Interviewer: A loop glutamate, met by two binder arginines and an isoleucine, marks this site on the HTH-type transcriptional regulator SarZ from Flavobacteriaceae.

The target sequence is: MNKNDKKDELNLPGYTIDNILQTGNWMTETYSDHLKQYALSIQQYQVLRSLRDLNGEPTDLLTLSAQMVSKNSNTTRLVEKLRLKKLISRVQNEENRRKVDITITDKGIALLEEIDTIQPQFETGVVNTLTESEIKTLNILLEKLRNK

The starting minibinder, 74 residues long, is: SSYSERMVRIAKRLLPKFLELGDSDRAVNILRGAMHYAGDVKDPEEAKEQIERIVDASGNPRVRRELDRLLREQ

How do they meet?

Designer: Every structure and binding effect here is predicted rather than measured. That glutamate is target E57, beside R6, R9 and I10 on binder helix 1. Helix 2 lies against target L62, A66 and Q67, and binder R62 on helix 4 reaches target N147. All mutations are in the binder, and each mutant is compared with the reference, the best design so far.

Interviewer: True or false: S to T at position 24 with G to K at position 39 changes binding very little.

Designer: False; predicted binding deteriorates. On helix 2, T24 turns a glancing contact into a hydrogen bond with target N147, while position 39 has no steady partner either way. Binder L14 loses target L54, but the contacts offer no clear cause.

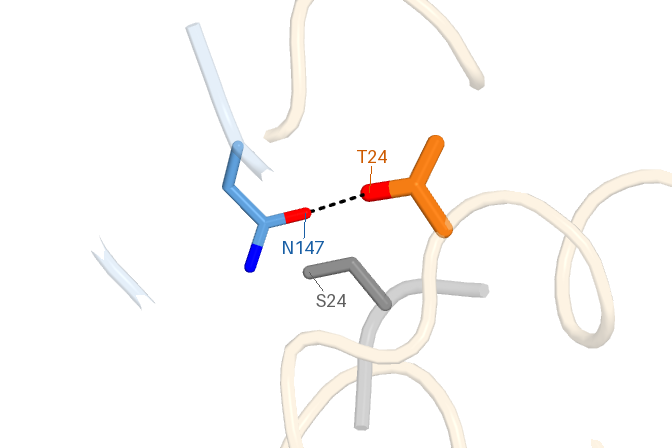
S to T at position 24 near target N147, with the old side chain gray, the new orange and target residues blue. Each close-up shows one of several predicted models, with close polar atoms joined by dashes; the text counts only contacts that most of the models share.

Interviewer: What's the effect of R to Q at position 6, R to K at position 26 and I to Y at position 30?

Designer: Negative, strongly so in the prediction. In the reference, R6 forms a salt bridge with target D101, while R26 and I30 rest against target Q67 and A66. The mutant cannot be placed reliably, so its contacts are unknown.

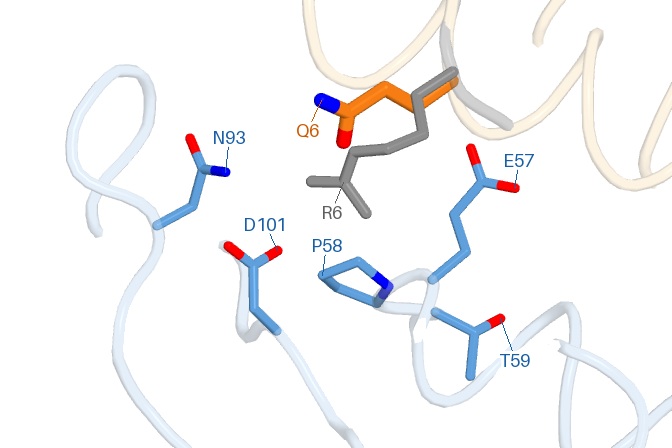
R to Q at position 6, overlaid on the reference pose, near target E57, P58 and D101.

Interviewer: After R to K at position 9 and S to E at position 24, does binding go down?

Designer: Yes, predicted binding falls sharply, with no dependable pose. Lysine may not reproduce R9's salt bridge with target E57, and E24 could repel target E143.

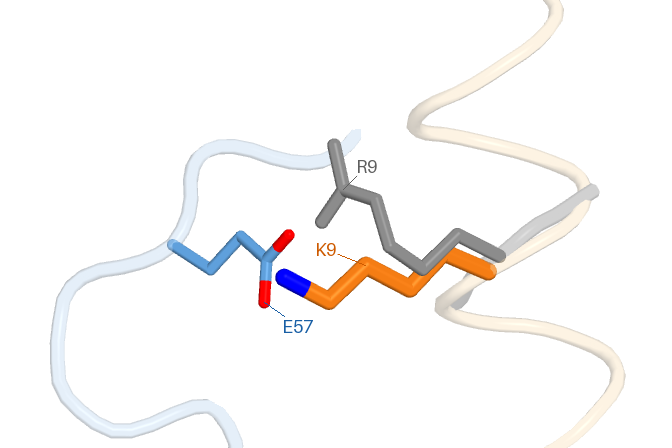
R to K at position 9 beside target E57.

Interviewer: Classify S to T at position 24 with G to V at position 33: affinity-enhancing, affinity-reducing or neutral?

Designer: Affinity-enhancing, by a large predicted margin. Both helix 2 positions go from grazing the target to packing against it, T24 on target N147 and V33 on target L62. Valine plausibly gives that leucine a hydrophobic partner that glycine cannot, though neither mutation is tested alone. This becomes the reference.

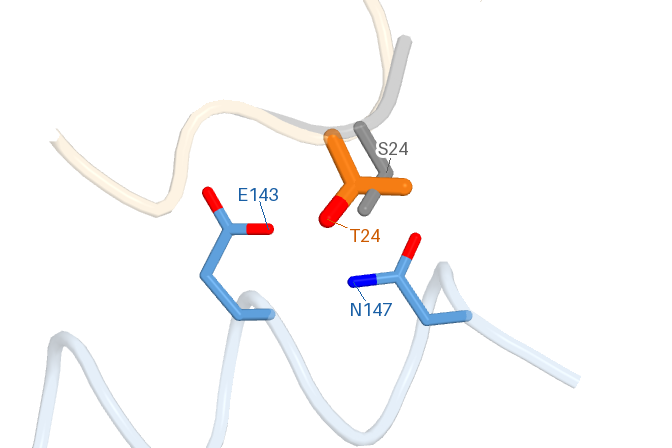
S to T at position 24 near target E143 and N147.

Interviewer: Is it correct that D to N at position 23, N to G at position 29 and I to Y at position 30 together outperform the reference?

Designer: Incorrect; predicted binding is far weaker. Loop residue N23 removes a like charge near target E143, but G29 loses the hydrogen bond to target A66's backbone, and Y30 trades that alanine for target T63 and Q67. Glycine may also loosen helix 2.

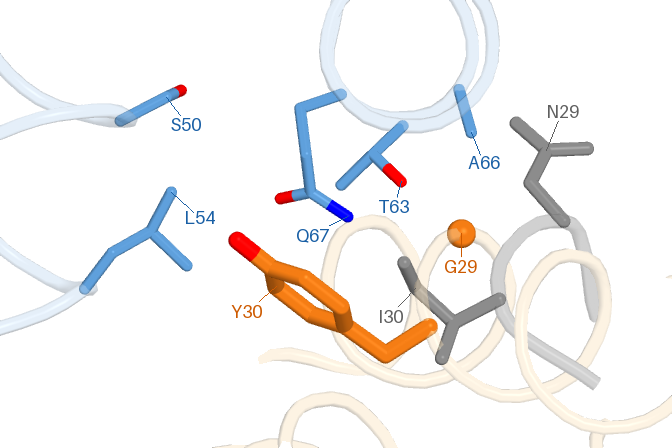
I to Y at position 30 and N to G at position 29 near target T63, A66 and Q67.

Interviewer: True or false: R to Y at position 9 with N to Y at position 29 makes little difference.

Designer: False; computed binding deteriorates greatly, and the pose is uncertain. Tyrosine cannot keep R9's salt bridge with target E57, and may be too bulky for N29's place against target A66.

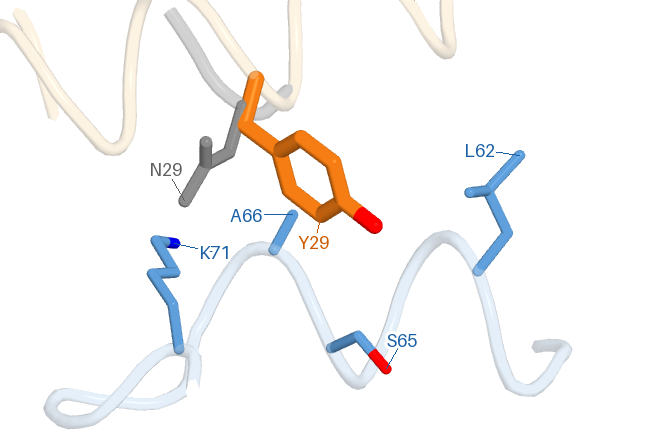
N to Y at position 29 near target L62 and A66.

Interviewer: A verdict on G to E at position 22, R to W at position 26 and N to R at position 29?

Designer: Negative, with a large predicted loss and a different pose. Positions 26 and 29 leave target Q67 and A66: W26 lies against target K107, A110 and L111, and R29 pairs with target E114. Loop residue E22 has no steady partner.

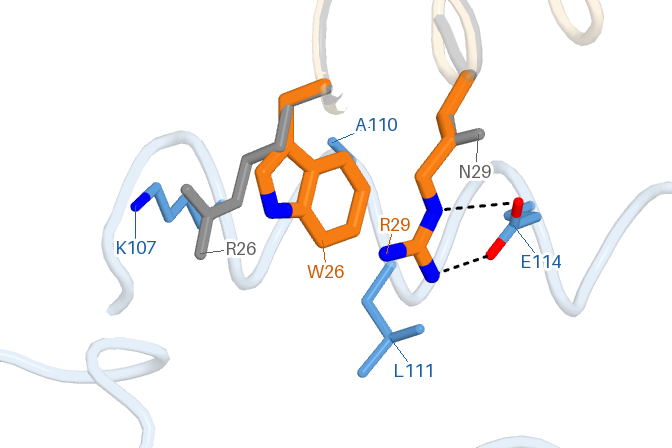
R to W at position 26 and N to R at position 29 near target K107 and E114, with the old binder overlaid on the new pose.

Interviewer: Does binding drop with Y to W at position 3, R to H at position 6 and N to W at position 29?

Designer: Yes, steeply in the prediction, and no trustworthy pose emerges. Histidine is shorter than arginine and mostly uncharged, so probably cannot replace the bridge to target D101. The tryptophans may crowd target K99 and A66, where Y3 and N29 sit.

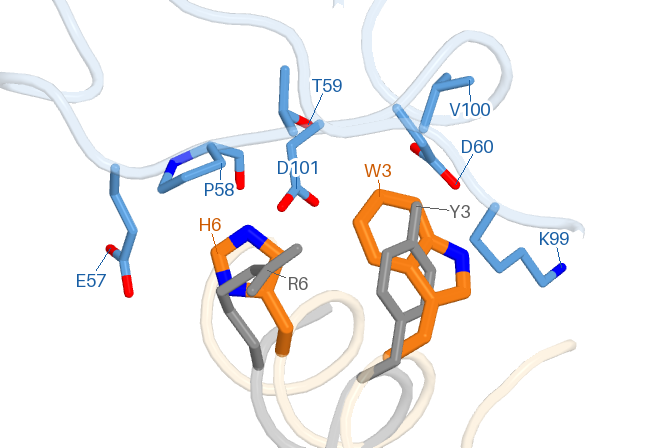
Y to W at position 3 and R to H at position 6, overlaid on the reference pose, near target K99 and D101.

Interviewer: How would you classify G to K at position 39 with K to E at position 42?

Designer: Neutral for predicted affinity. Neither position, on helix 2 and the following loop, contacts the target steadily before or after. The reference stays.

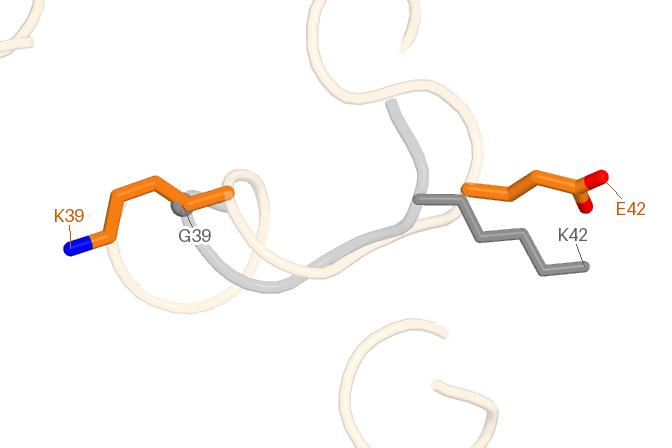
G to K at position 39 and K to E at position 42, with no target residue nearby.

Interviewer: Is it correct that F to L at position 18, N to I at position 29 and V to Y at position 33 beat the reference?

Designer: Incorrect; the mutant is predicted to underperform badly, without a reliable pose. It replaces the side chains touching target Q67, A66 and L62, respectively. Isoleucine's side chain cannot hydrogen bond, and tyrosine may overfill valine's space.

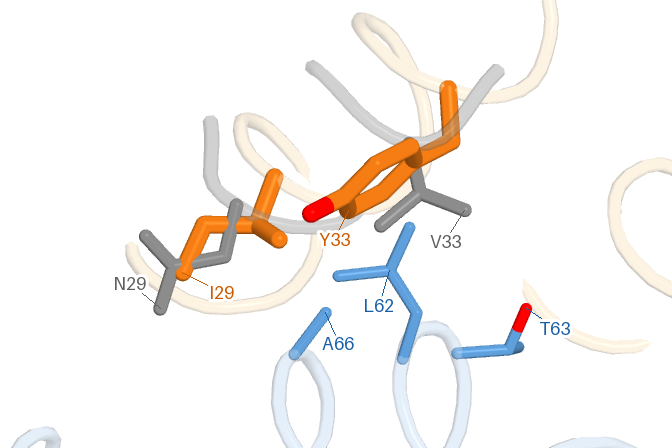
V to Y at position 33 and N to I at position 29 near target L62 and A66.

Interviewer: True or false: Y to R at position 3 with F to E at position 18 hardly changes binding.

Designer: False; modelled binding is much worse. R3 keeps tyrosine's packing and adds salt bridges with target D60 and D101, but sits near positive target K99. E18 loses phenylalanine's contact with target Q67. Repulsion or lost packing may outweigh the new bridges.

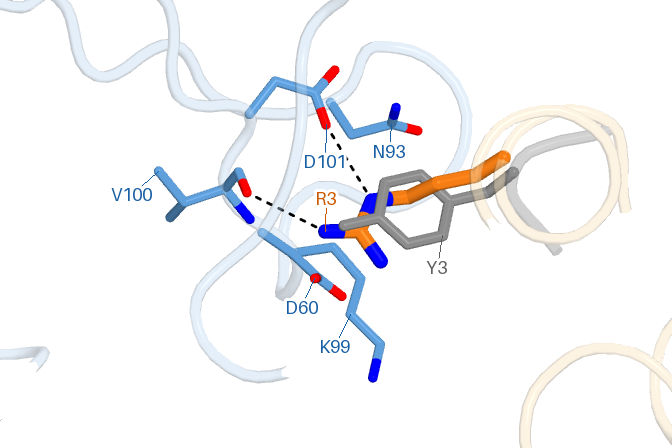
Y to R at position 3 near target D60, K99 and D101.

Interviewer: What about I to H at position 10 with R to F at position 26?

Designer: Negative, by a wide computed margin. H10 touches more than isoleucine does, even bonding to target P58's backbone. F26, however, exchanges a hydrogen bond to target Q67's backbone for packing against target M68 and V69, and binder Y37 loses target L62. Either mutation could be responsible.

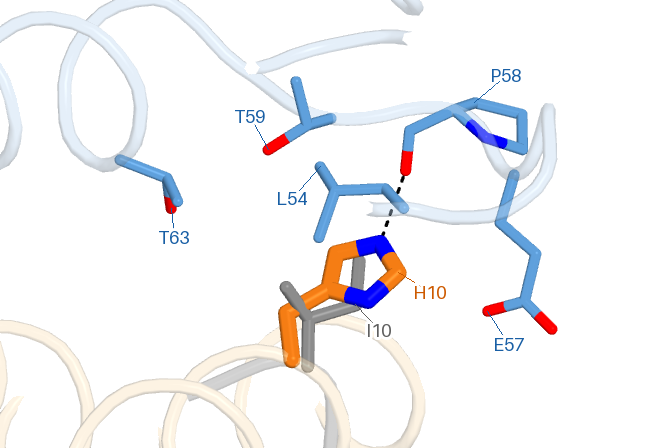
I to H at position 10 near target L54, E57 and P58.

Interviewer: After P to R at position 16, G to K at position 39 and K to E at position 42, does binding go down?

Designer: No, predicted binding goes up instead, and all three join the reference. The latter two are neutral as a pair, which points to R16, at least in their company. None contacts the target steadily, so direct contacts don't explain the gain. Proline disrupts helical hydrogen bonding, and replacing it may steady helix 1.

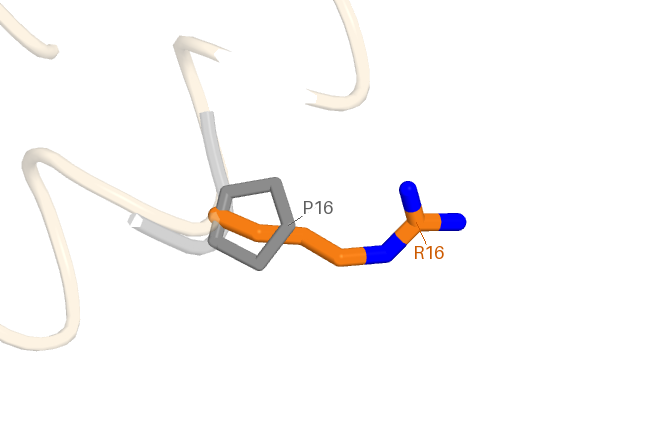
P to R at position 16, with no target residue nearby.

Interviewer: Classify R to K at position 6 with I to F at position 10.

Designer: Strongly affinity-reducing, as predicted. K6 loses arginine's salt bridge with target D101 and hydrogen bond to target P58's backbone, suggesting that charge alone is insufficient. F10 adds packing against target T59 and T63, but binder R9 loses its bridge to target E57.

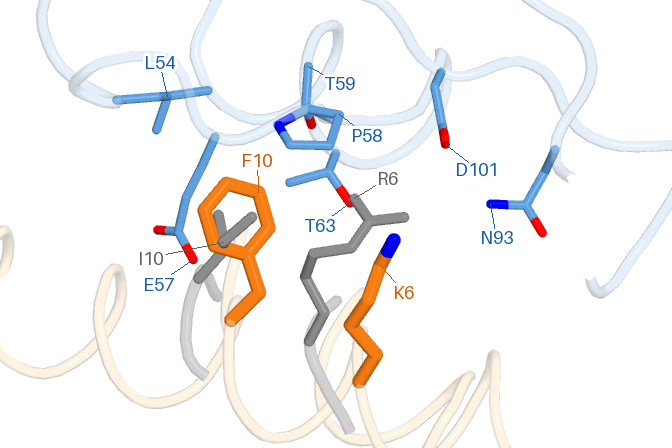
I to F at position 10 and R to K at position 6 near target E57, P58 and D101.

Interviewer: Is it correct that N to Q at position 29 with R to A at position 62 outperforms the reference?

Designer: Incorrect; it is predicted to underperform. Q29, one carbon longer, still touches target A66 but loses the backbone hydrogen bond. Binder A62 cannot keep arginine's hydrogen bond with target N147. Either loss may matter.

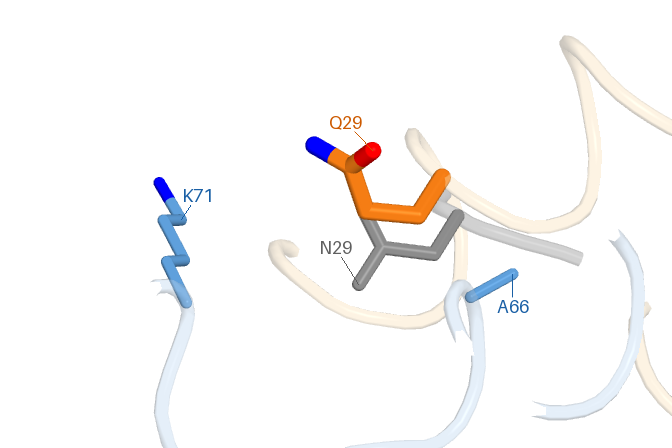
N to Q at position 29 near target A66 and K71.

Interviewer: True or false: R to Q at position 9 with I to Y at position 10 leaves binding much the same.

Designer: False; expected binding deteriorates sharply. Q9 loses the salt bridge with target E57, and Y10 also leaves that glutamate, reaching target T63 and Q67. Its new hydrogen bond to the latter apparently doesn't compensate.

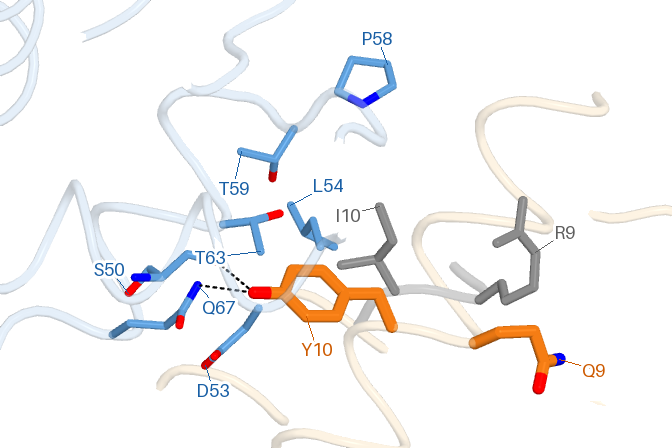
I to Y at position 10 and R to Q at position 9 near target L54, T63 and Q67.

Interviewer: A verdict on Y to N at position 3, R to L at position 13 and R to N at position 62?

Designer: Negative, in the prediction. N3 hydrogen bonds to target N93 but loses target D60 and K99. L13 gives up target L54 and E57, and binder N62 only brushes target N147. The shorter side chains may simply lack the reach.

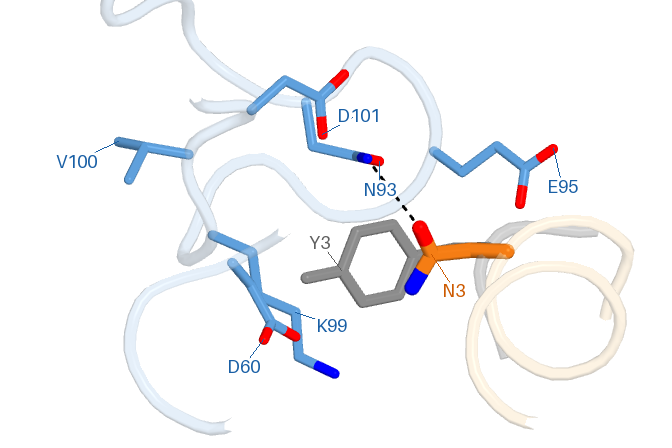
Y to N at position 3 near target D60, N93 and K99.

Interviewer: Does binding fall with I to R at position 10 and R to L at position 62?

Designer: Yes, modelled binding falls a long way. R10 gains bonds to target E57 and P58, while binder R6 loses its bonds to target P58 and D101, so the arginines may compete. Binder L62 packs against target N147 and K148 without the former hydrogen bond.

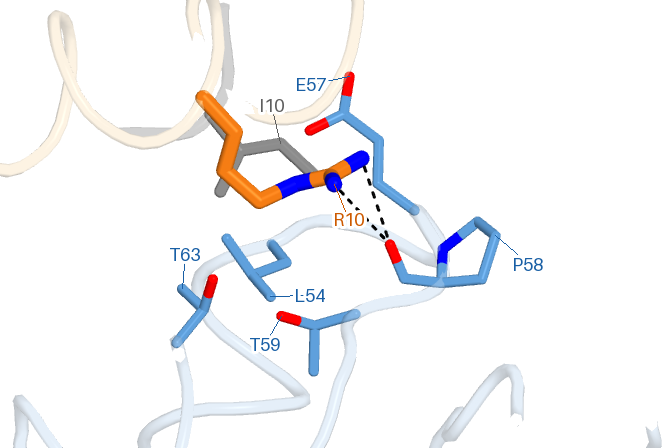
I to R at position 10 near target E57 and P58.

Interviewer: Classify Y to T at position 3, R to M at position 26 and R to K at position 62.

Designer: Affinity-reducing, with a large computed loss. T3 hydrogen bonds to target N93 and E95 but loses the ring's packing and the bond to target D60. M26 touches target Q67 without bonding to its backbone, and binder K62 loses target N147. These losses may add up.

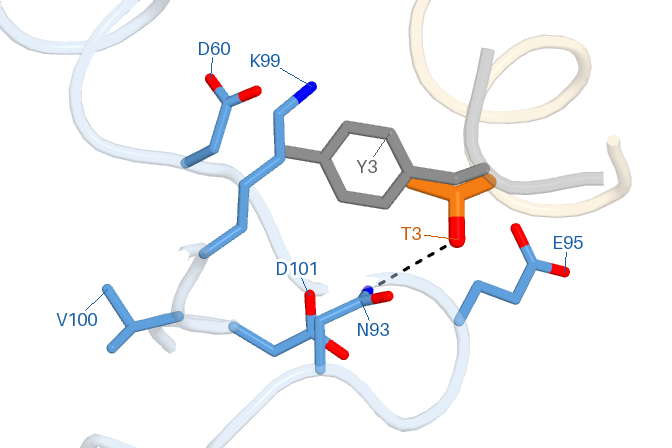
Y to T at position 3 near target D60, N93 and E95.

Interviewer: Which design comes out best?

Designer: The one carrying P to R at position 16, S to T at position 24, G to V at position 33, G to K at position 39 and K to E at position 42. Its predicted binding is far better than the start's, and its interface is modelled with confidence.

Its sequence is: SSYSERMVRIAKRLLRKFLELGDTDRAVNILRVAMHYAKDVEDPEEAKEQIERIVDASGNPRVRRELDRLLREQ

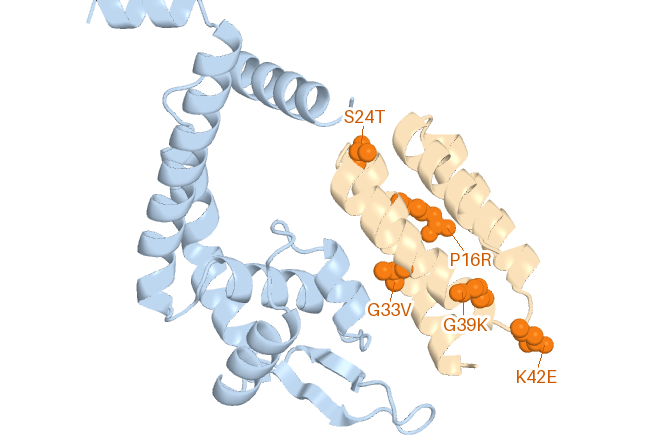
The final complex, with the target pale blue, the binder pale orange and side chains that differ from the start as orange spheres.

Interviewer: What does this target want from a binder?

Designer: On helix 1, the predictions favor arginines facing acidic residues: R6 at target D101, and R9 and R13 at target E57. They also favor aromatic Y3 against target N93 and K99, compact I10 against target L54, F18 against target Q67, and arginine over proline at position 16.

On helix 2, they favor modest packing groups, T24 at target N147 and V33 at target L62, with R26 and N29 hydrogen bonding to the backbone of target Q67 and A66. Binder R62 adds a hydrogen bond to target N147.

Because the mutations come in groups, these preferences are inferences. Still, the predictions argue against aromatic or charged residues at position 10, tyrosine at position 30, and replacing N29 or the interface arginines, even with similar residues. They favor filling small gaps while preserving the existing polar contacts.